The starting design was a 78-residue minibinder that laid two helices across a DUF3006 domain-containing protein from Eubacteriales.

Target sequence: MIYKVLDIIEPDFGCEGLPDGQVPMDDVVLLDEDNNKKVIKQGDMYLYQMDINVGDKVVIVDNKLKKA

Starting design: SQQLQQAMEEKFRLKAEYMRLRKQLKAVKERKAAASGAEAEALLQQIQQLRKQILLVFMRIEQVLEQIERIRQAMAQQ

This is the structural model for those sequences.
Amino acid sequence: MIYKVLDIIEPDFGCEGLPDGQVPMDDVVLLDEDNNKKVIKQGDMYLYQMDINVGDKVVIVDNKLKKA
Amino acid sequence: SQQLQQAMEEKFRLKAEYMRLRKQLKAVKERKAAASGAEAEALLQQIQQLRKQILLVFMRIEQVLEQIERIRQAMAQQ
Repeated sequence: MIYKVLDIIEPDFGCEGLPDGQVPMDDVVLLDEDNNKKVIKQGDMYLYQMDINVGDKVVIVDNKLKKA
Repeated sequence: SQQLQQAMEEKFRLKAEYMRLRKQLKAVKERKAAASGAEAEALLQQIQQLRKQILLVFMRIEQVLEQIERIRQAMAQQ
């Protein structure tokens, strides 16, 4: 199943900032081929490392997003 | 120790830079949501560049956290 990335919702850190040793987790809003929305949590730095952005086409492999 | 203090100061400096970049990213994403055409494409490129900078700063924070852990373990052996 190929999805389109509609939005990537990053966490808001309060005045305390980024906690030590935690990986920020994003909500990734996906649109499937049938126009149904799906939300999957994915590591913020993983998305940056894989260069996954809004507008990209992706597949889900073992609960990880990959560019299609 | 001075090593630990220096590492803690670097950690706080890097976290401040990380938060600054996150605020910029949020602002650019809000601008892009209201834009179209060439402006939206240019803002997408800015988002991509900010995400690369955030990744680099985050990786540096992880290195400093490892350094702090090594220093604390060495101190605990005494």

On the binder's first helix, Lys11 and Lys15 paired with target Asp20, Tyr18 and Met19 rested on target Phe13, and Arg22 and Lys29 reached the acidic patch around target Glu10 and Asp44. On the second, Phe58 lay against target Leu18, Pro24 and Met45, Leu55 touched target Met45, and Arg51 met target Tyr48, Ile52 and Asn53. All structures and outcomes here were computed, and none was measured in an experiment.

The first variant, Arg22Leu with Lys29Arg in the binder, left predicted affinity about level. Leucine gave up arginine's salt bridge to target Asp44 and its hydrogen bonds, settling on target Phe13, while Arg29 added a salt bridge to target Asp7. Gains and losses may have cancelled, and the start remained the running best.

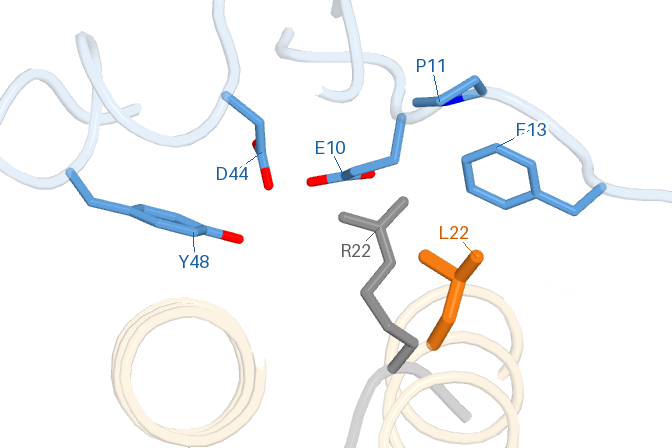
Arg22Leu near target Glu10, Phe13 and Asp44, with the old side chain gray, the new one orange and target residues blue. Only one of the repeated predictions is pictured each time, with dashes for its possible hydrogen bonds; the discussion ignores those that don't recur across predictions.

Arg22Gln with Gln48Lys also made little difference to the calculation and was not kept. Gln22 only grazed target Glu10, while Lys48 leaned on target Asn53 and binder Lys29 found target Asp7. Arg22 again looked replaceable, at least alongside a second substitution.

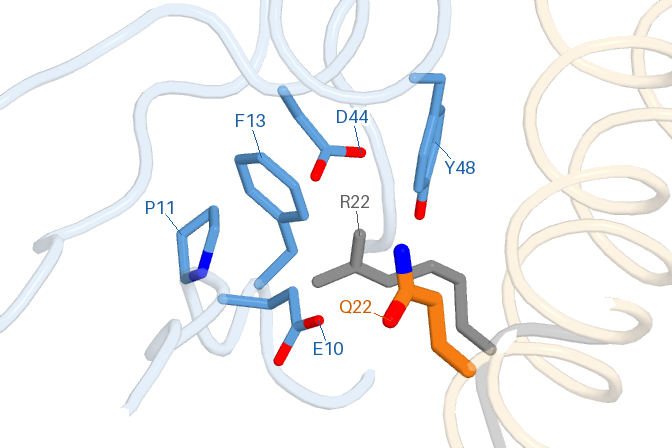
Arg22Gln near target Glu10, Pro11 and Asp44.

Leu25Phe with Leu55Met roughly tied with the start in the prediction, so neither was adopted. Phe25 sat more fully on target Glu10, and Met55 reached beyond target Met45 to Tyr48. Perhaps offsetting this, binder Ile54 left that tyrosine and Arg51 lost its hydrogen bond to target Ile52.

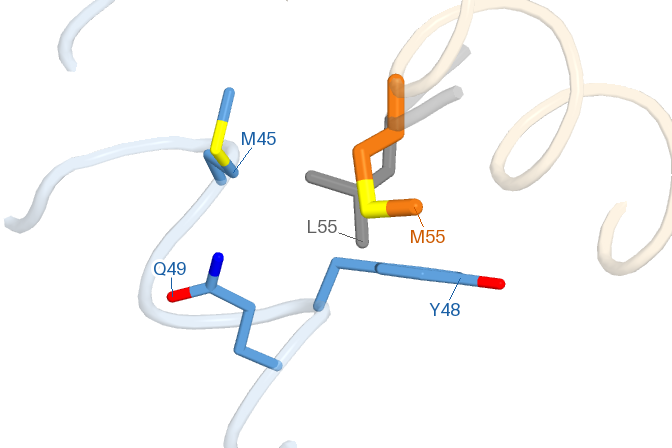
Leu55Met beside target Met45, Tyr48 and Gln49.

Tyr18Gln with Arg22Thr came out behind in the prediction and was dropped. The complex could not be modelled reliably, leaving no new contacts to read. Since Arg22 had been replaced before without evident cost, suspicion fell on losing the ring that covered target Phe13 and Leu18, though threonine also suits helices poorly.

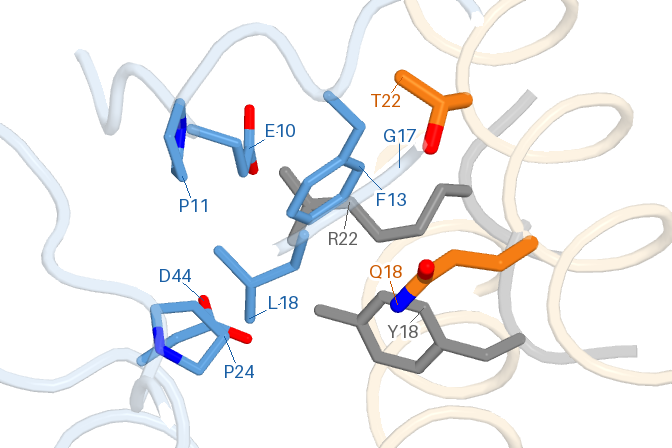
Arg22Thr and Tyr18Gln near target Glu10, Phe13 and Leu18.

With Met19His and Leu55Phe, predicted affinity rose, and this variant became the running best. His19 left methionine's place on target Phe13 and Gly17 and merely brushed target Gly14. Phe55 spread across target Met45, Tyr48 and Gln49, and binder Lys52 joined it on the tyrosine. The broad ring seems the likelier contributor, though neither substitution was tried alone.

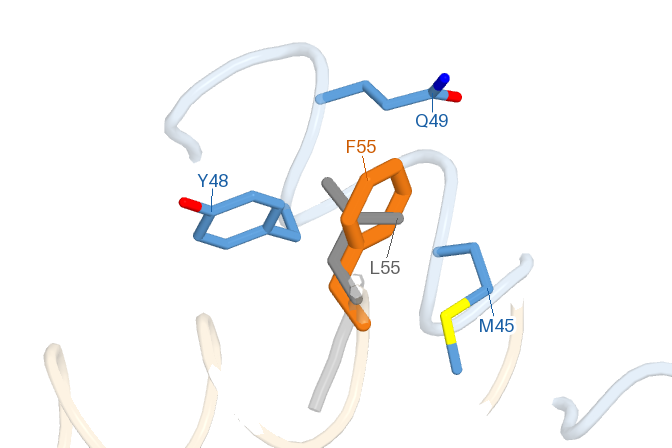
Leu55Phe against target Met45, Tyr48 and Gln49.

The calculation disfavored Arg22His with Ile54Leu, and both were discarded. His22 traded the salt bridge with target Asp44 for hydrogen bonds to the backbone of target Glu10 and Pro11, while Leu54, like isoleucine, hardly reached the target. Weakened contacts at binder Tyr18, Arg51 and Phe55 may have outweighed the new bonds.

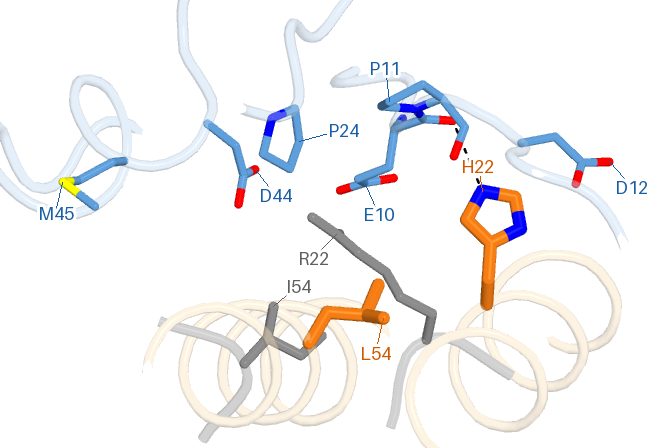
Arg22His and Ile54Leu near target Glu10, Pro11, Asp44 and Met45.

Gln48Arg with Arg51Tyr fell far behind the running best in the prediction and gave no trustworthy pose. Both original residues had hydrogen-bonded to target Asn53, and Arg51 had also lain along target Tyr48 and bonded to the backbone of target Ile52. A rigid tyrosine probably could not reproduce arginine's long, flexible reach.

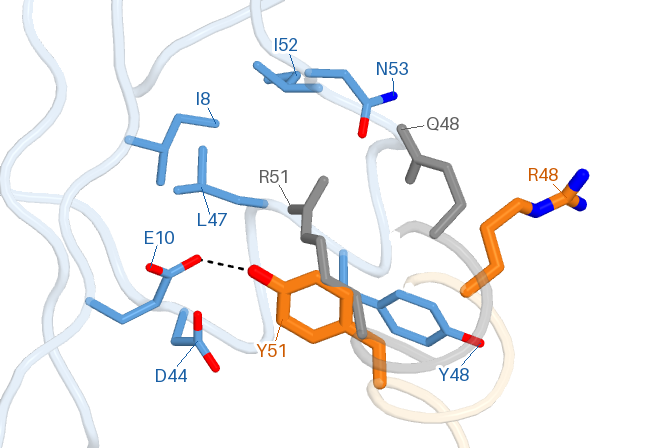
Arg51Tyr and Gln48Arg near target Tyr48, Ile52 and Asn53.

For Lys15Val with Arg51Gln, predicted affinity dropped sharply, and the binder's placement was again uncertain. Valine could supply neither lysine's salt bridge to target Asp20 nor its hydrogen bond to the backbone of target Leu18, and glutamine is shorter than arginine and uncharged. A likely anchor had gone from each helix, and the variant was set aside.

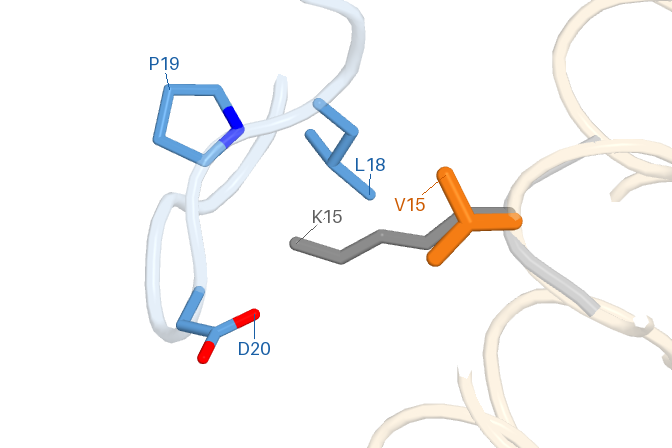
Lys15Val, laid onto the earlier design's pose, beside target Leu18, Pro19 and Asp20.

Leu25Gln with Phe58Tyr was favored by the calculation and became the running best. Gln25 skimmed target Glu10 as leucine had, and Tyr58 kept the same partners, target Leu18, Pro24 and Met45. Binder His19 gained a hydrogen bond to the backbone of target Gly14, but the contacts offered little explanation for the gain.

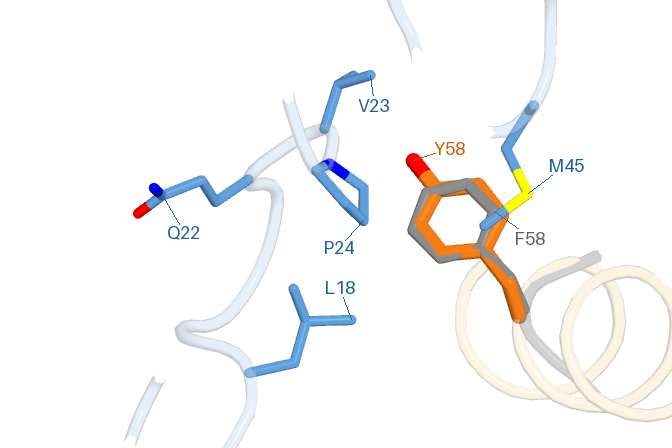
Phe58Tyr among target Leu18, Pro24 and Met45.

Lys52Asn with Ile61Ala was strongly disfavored by the calculation and was not retained. No dependable pose emerged. Lys52 had rested on target Tyr48, which the shorter asparagine might not reach. Ile61 had scarcely touched target Leu18, but may have helped hold the binder's helices together.

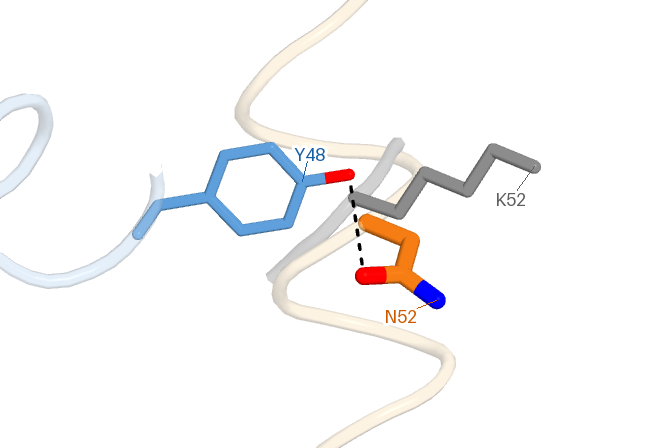
Lys52Asn beside target Tyr48.

Arg22Trp with Gln25Arg came out ahead in the prediction, and both were carried forward. Trp22 lay along target Glu10, Pro11 and Asp12 and hydrogen-bonded to the proline's backbone. Arg25 pressed on target Glu10 and took over the salt bridge to target Asp44. The pair plausibly divided the work, with a large ring covering the loop and the charge supplied from one helical turn away.

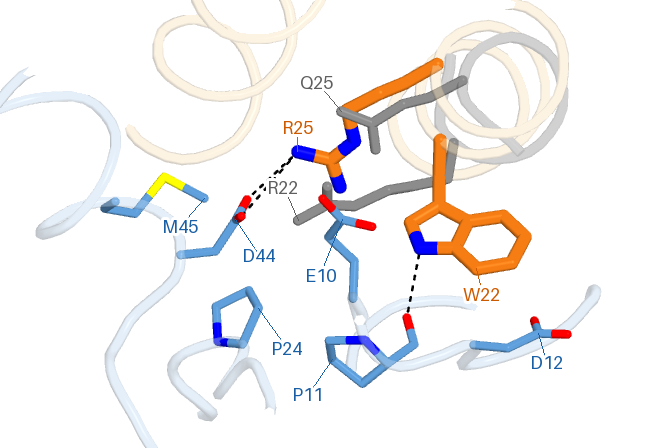
Arg22Trp and Gln25Arg near target Glu10, Pro11, Asp12 and Asp44.

Predicted affinity fell steeply with Lys29Pro and Gln48His, so the running best stood. His48 preserved the hydrogen bond to target Asn53, whereas Pro29 lost lysine's hold on target Ile8 and Glu10, and binder Arg25 parted from target Asp44. Proline, which lacks the backbone hydrogen a helix needs, was the more probable cause.

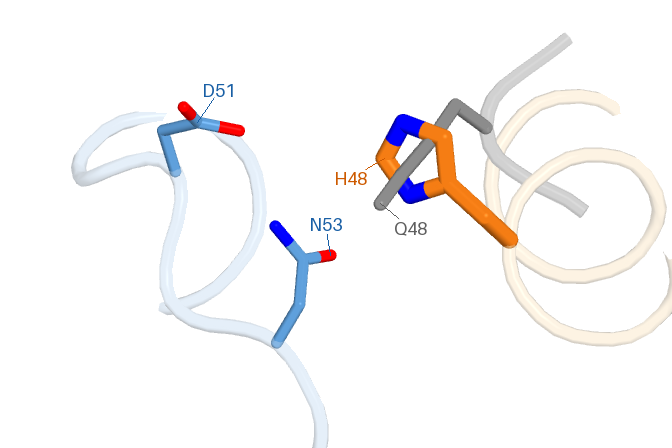
Gln48His near target Asp51 and Asn53.

Tyr18Phe with Tyr58Phe raised predicted affinity and gave a new running best. Phe18 settled onto target Leu18, where tyrosine had made only glancing contacts nearby. The restored Phe58 added target Val23 to its partners, and binder Trp22 extended onto target Phe13, Pro24 and Asp44. Shedding both hydroxyls may have let the rings fit this largely nonpolar surface more closely.

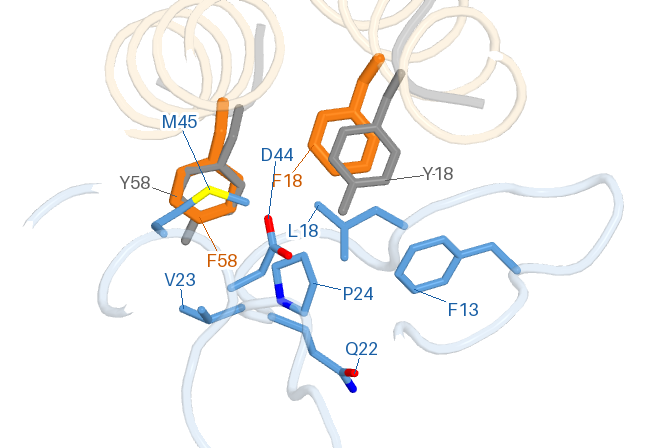
Tyr58Phe and Tyr18Phe among target Phe13, Leu18, Val23 and Pro24.

Lys52Tyr with Phe55His came out behind in the prediction and went no further. Tyr52 still touched target Tyr48, and His55 still touched target Met45, Tyr48 and Gln49, so the contacts did not explain the decline. Histidine's smaller, more polar ring may simply have suited that surface less well.

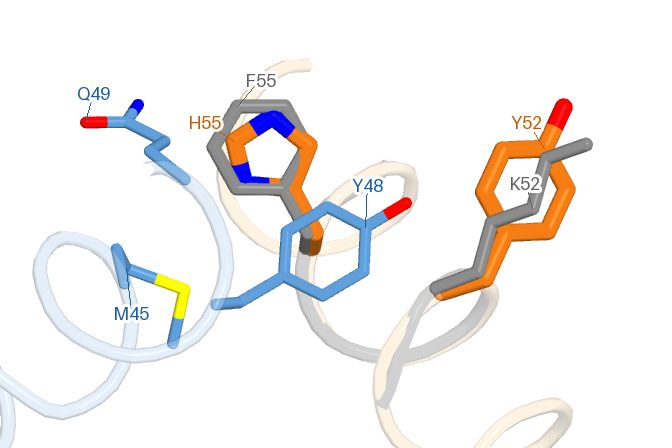
Phe55His and Lys52Tyr against target Met45, Tyr48 and Gln49.

The calculation weighed heavily against Lys26Val with Ile54Phe, and neither was kept. Valine lost lysine's salt bridge to target Asp12. Phe54 reached past target Met45 to Pro24, while binder Trp22 lost its contact with that proline. Crowding between the rings, the missing charge or both could have been responsible.

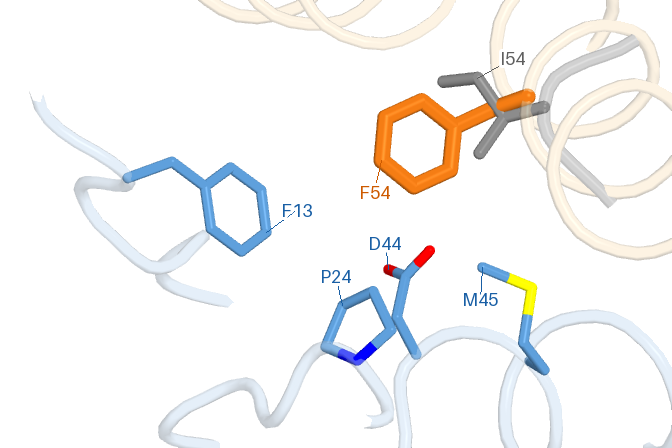
Ile54Phe near target Phe13, Pro24 and Met45.

Phe18Ile with Phe58Tyr brought a large fall in predicted affinity, leaving the running best unchanged. Ile18 made only faint contact with target Leu18, and Tyr58 lost target Val23 and Pro24. Because Tyr58 had appeared in a favored variant earlier, losing the ring at binder position 18 seemed the likelier problem.

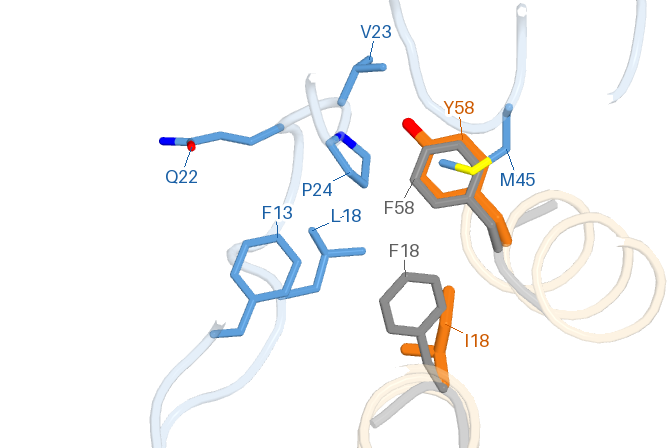
Phe58Tyr and Phe18Ile near target Leu18, Val23 and Pro24.

Ile54Leu with Phe58Met lowered predicted affinity and was passed over. Leu54 loosened its contact with target Met45, while Met58 held only that residue, abandoning target Leu18, Val23 and Pro24. A slim, flexible chain apparently could not span the patch as a ring did.

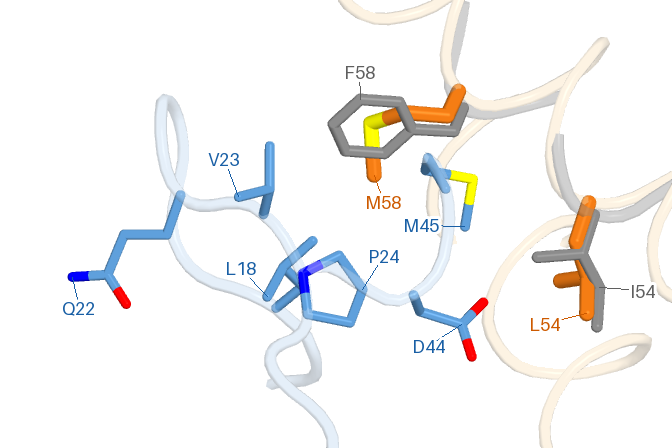
Phe58Met and Ile54Leu near target Leu18, Pro24 and Met45.

Lys15Ile with Phe18Arg came out far behind in the prediction and was rejected. Ile15 touched target Cys15 but gave up lysine's bonds to target Asp20 and the Leu18 backbone. Arg18 still lay on target Leu18, though it placed a charge against a nonpolar side chain. Either change could have been costly.

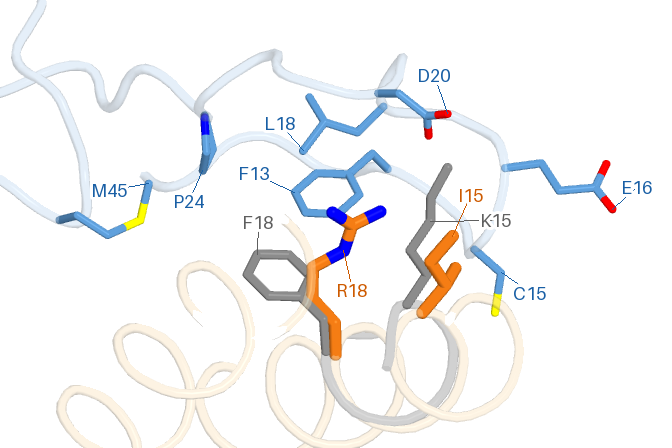
Phe18Arg and Lys15Ile near target Cys15, Leu18 and Asp20.

The overall best was the variant that introduced Tyr18Phe and Tyr58Phe. It differed from the start by Tyr18Phe, Met19His, Arg22Trp, Leu25Arg and Leu55Phe, and came out far ahead of it in the prediction, with a confidently modelled interface.

Final design: SQQLQQAMEEKFRLKAEFHRLWKQRKAVKERKAAASGAEAEALLQQIQQLRKQIFLVFMRIEQVLEQIERIRQAMAQQ

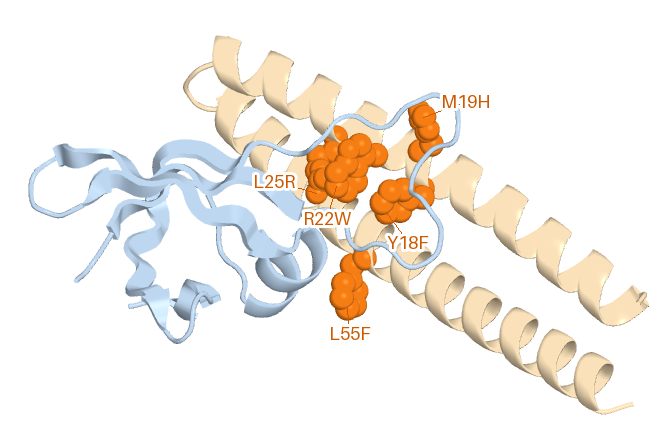
The final complex, with the target pale blue, the binder pale orange and side chains that differ from the start as orange spheres.

Against this target, the predictions favored an aromatic center ringed by positive charges, although paired substitutions left each residue's share uncertain. In the center, binder Phe18 and Phe58 covered the nonpolar patch around target Leu18 and Pro24, Trp22 lay along the loop from target Glu10 to Phe13, and Phe55 and Ile54 covered target Met45. Around them, binder Lys11 and Lys15 paired with target Asp20, Arg25 with Asp44, Lys26 with Asp12 and Lys29 with Glu10. Binder Arg51 and Lys52 lay on target Tyr48, while Arg51 and Gln48 hydrogen-bonded to target Asn53.

The predictions argued against removing the rings at binder positions 18 and 58, making position 55 more polar, enlarging Ile54, putting proline in the first helix, or replacing the long basic side chains at 15, 26, 51 and 52.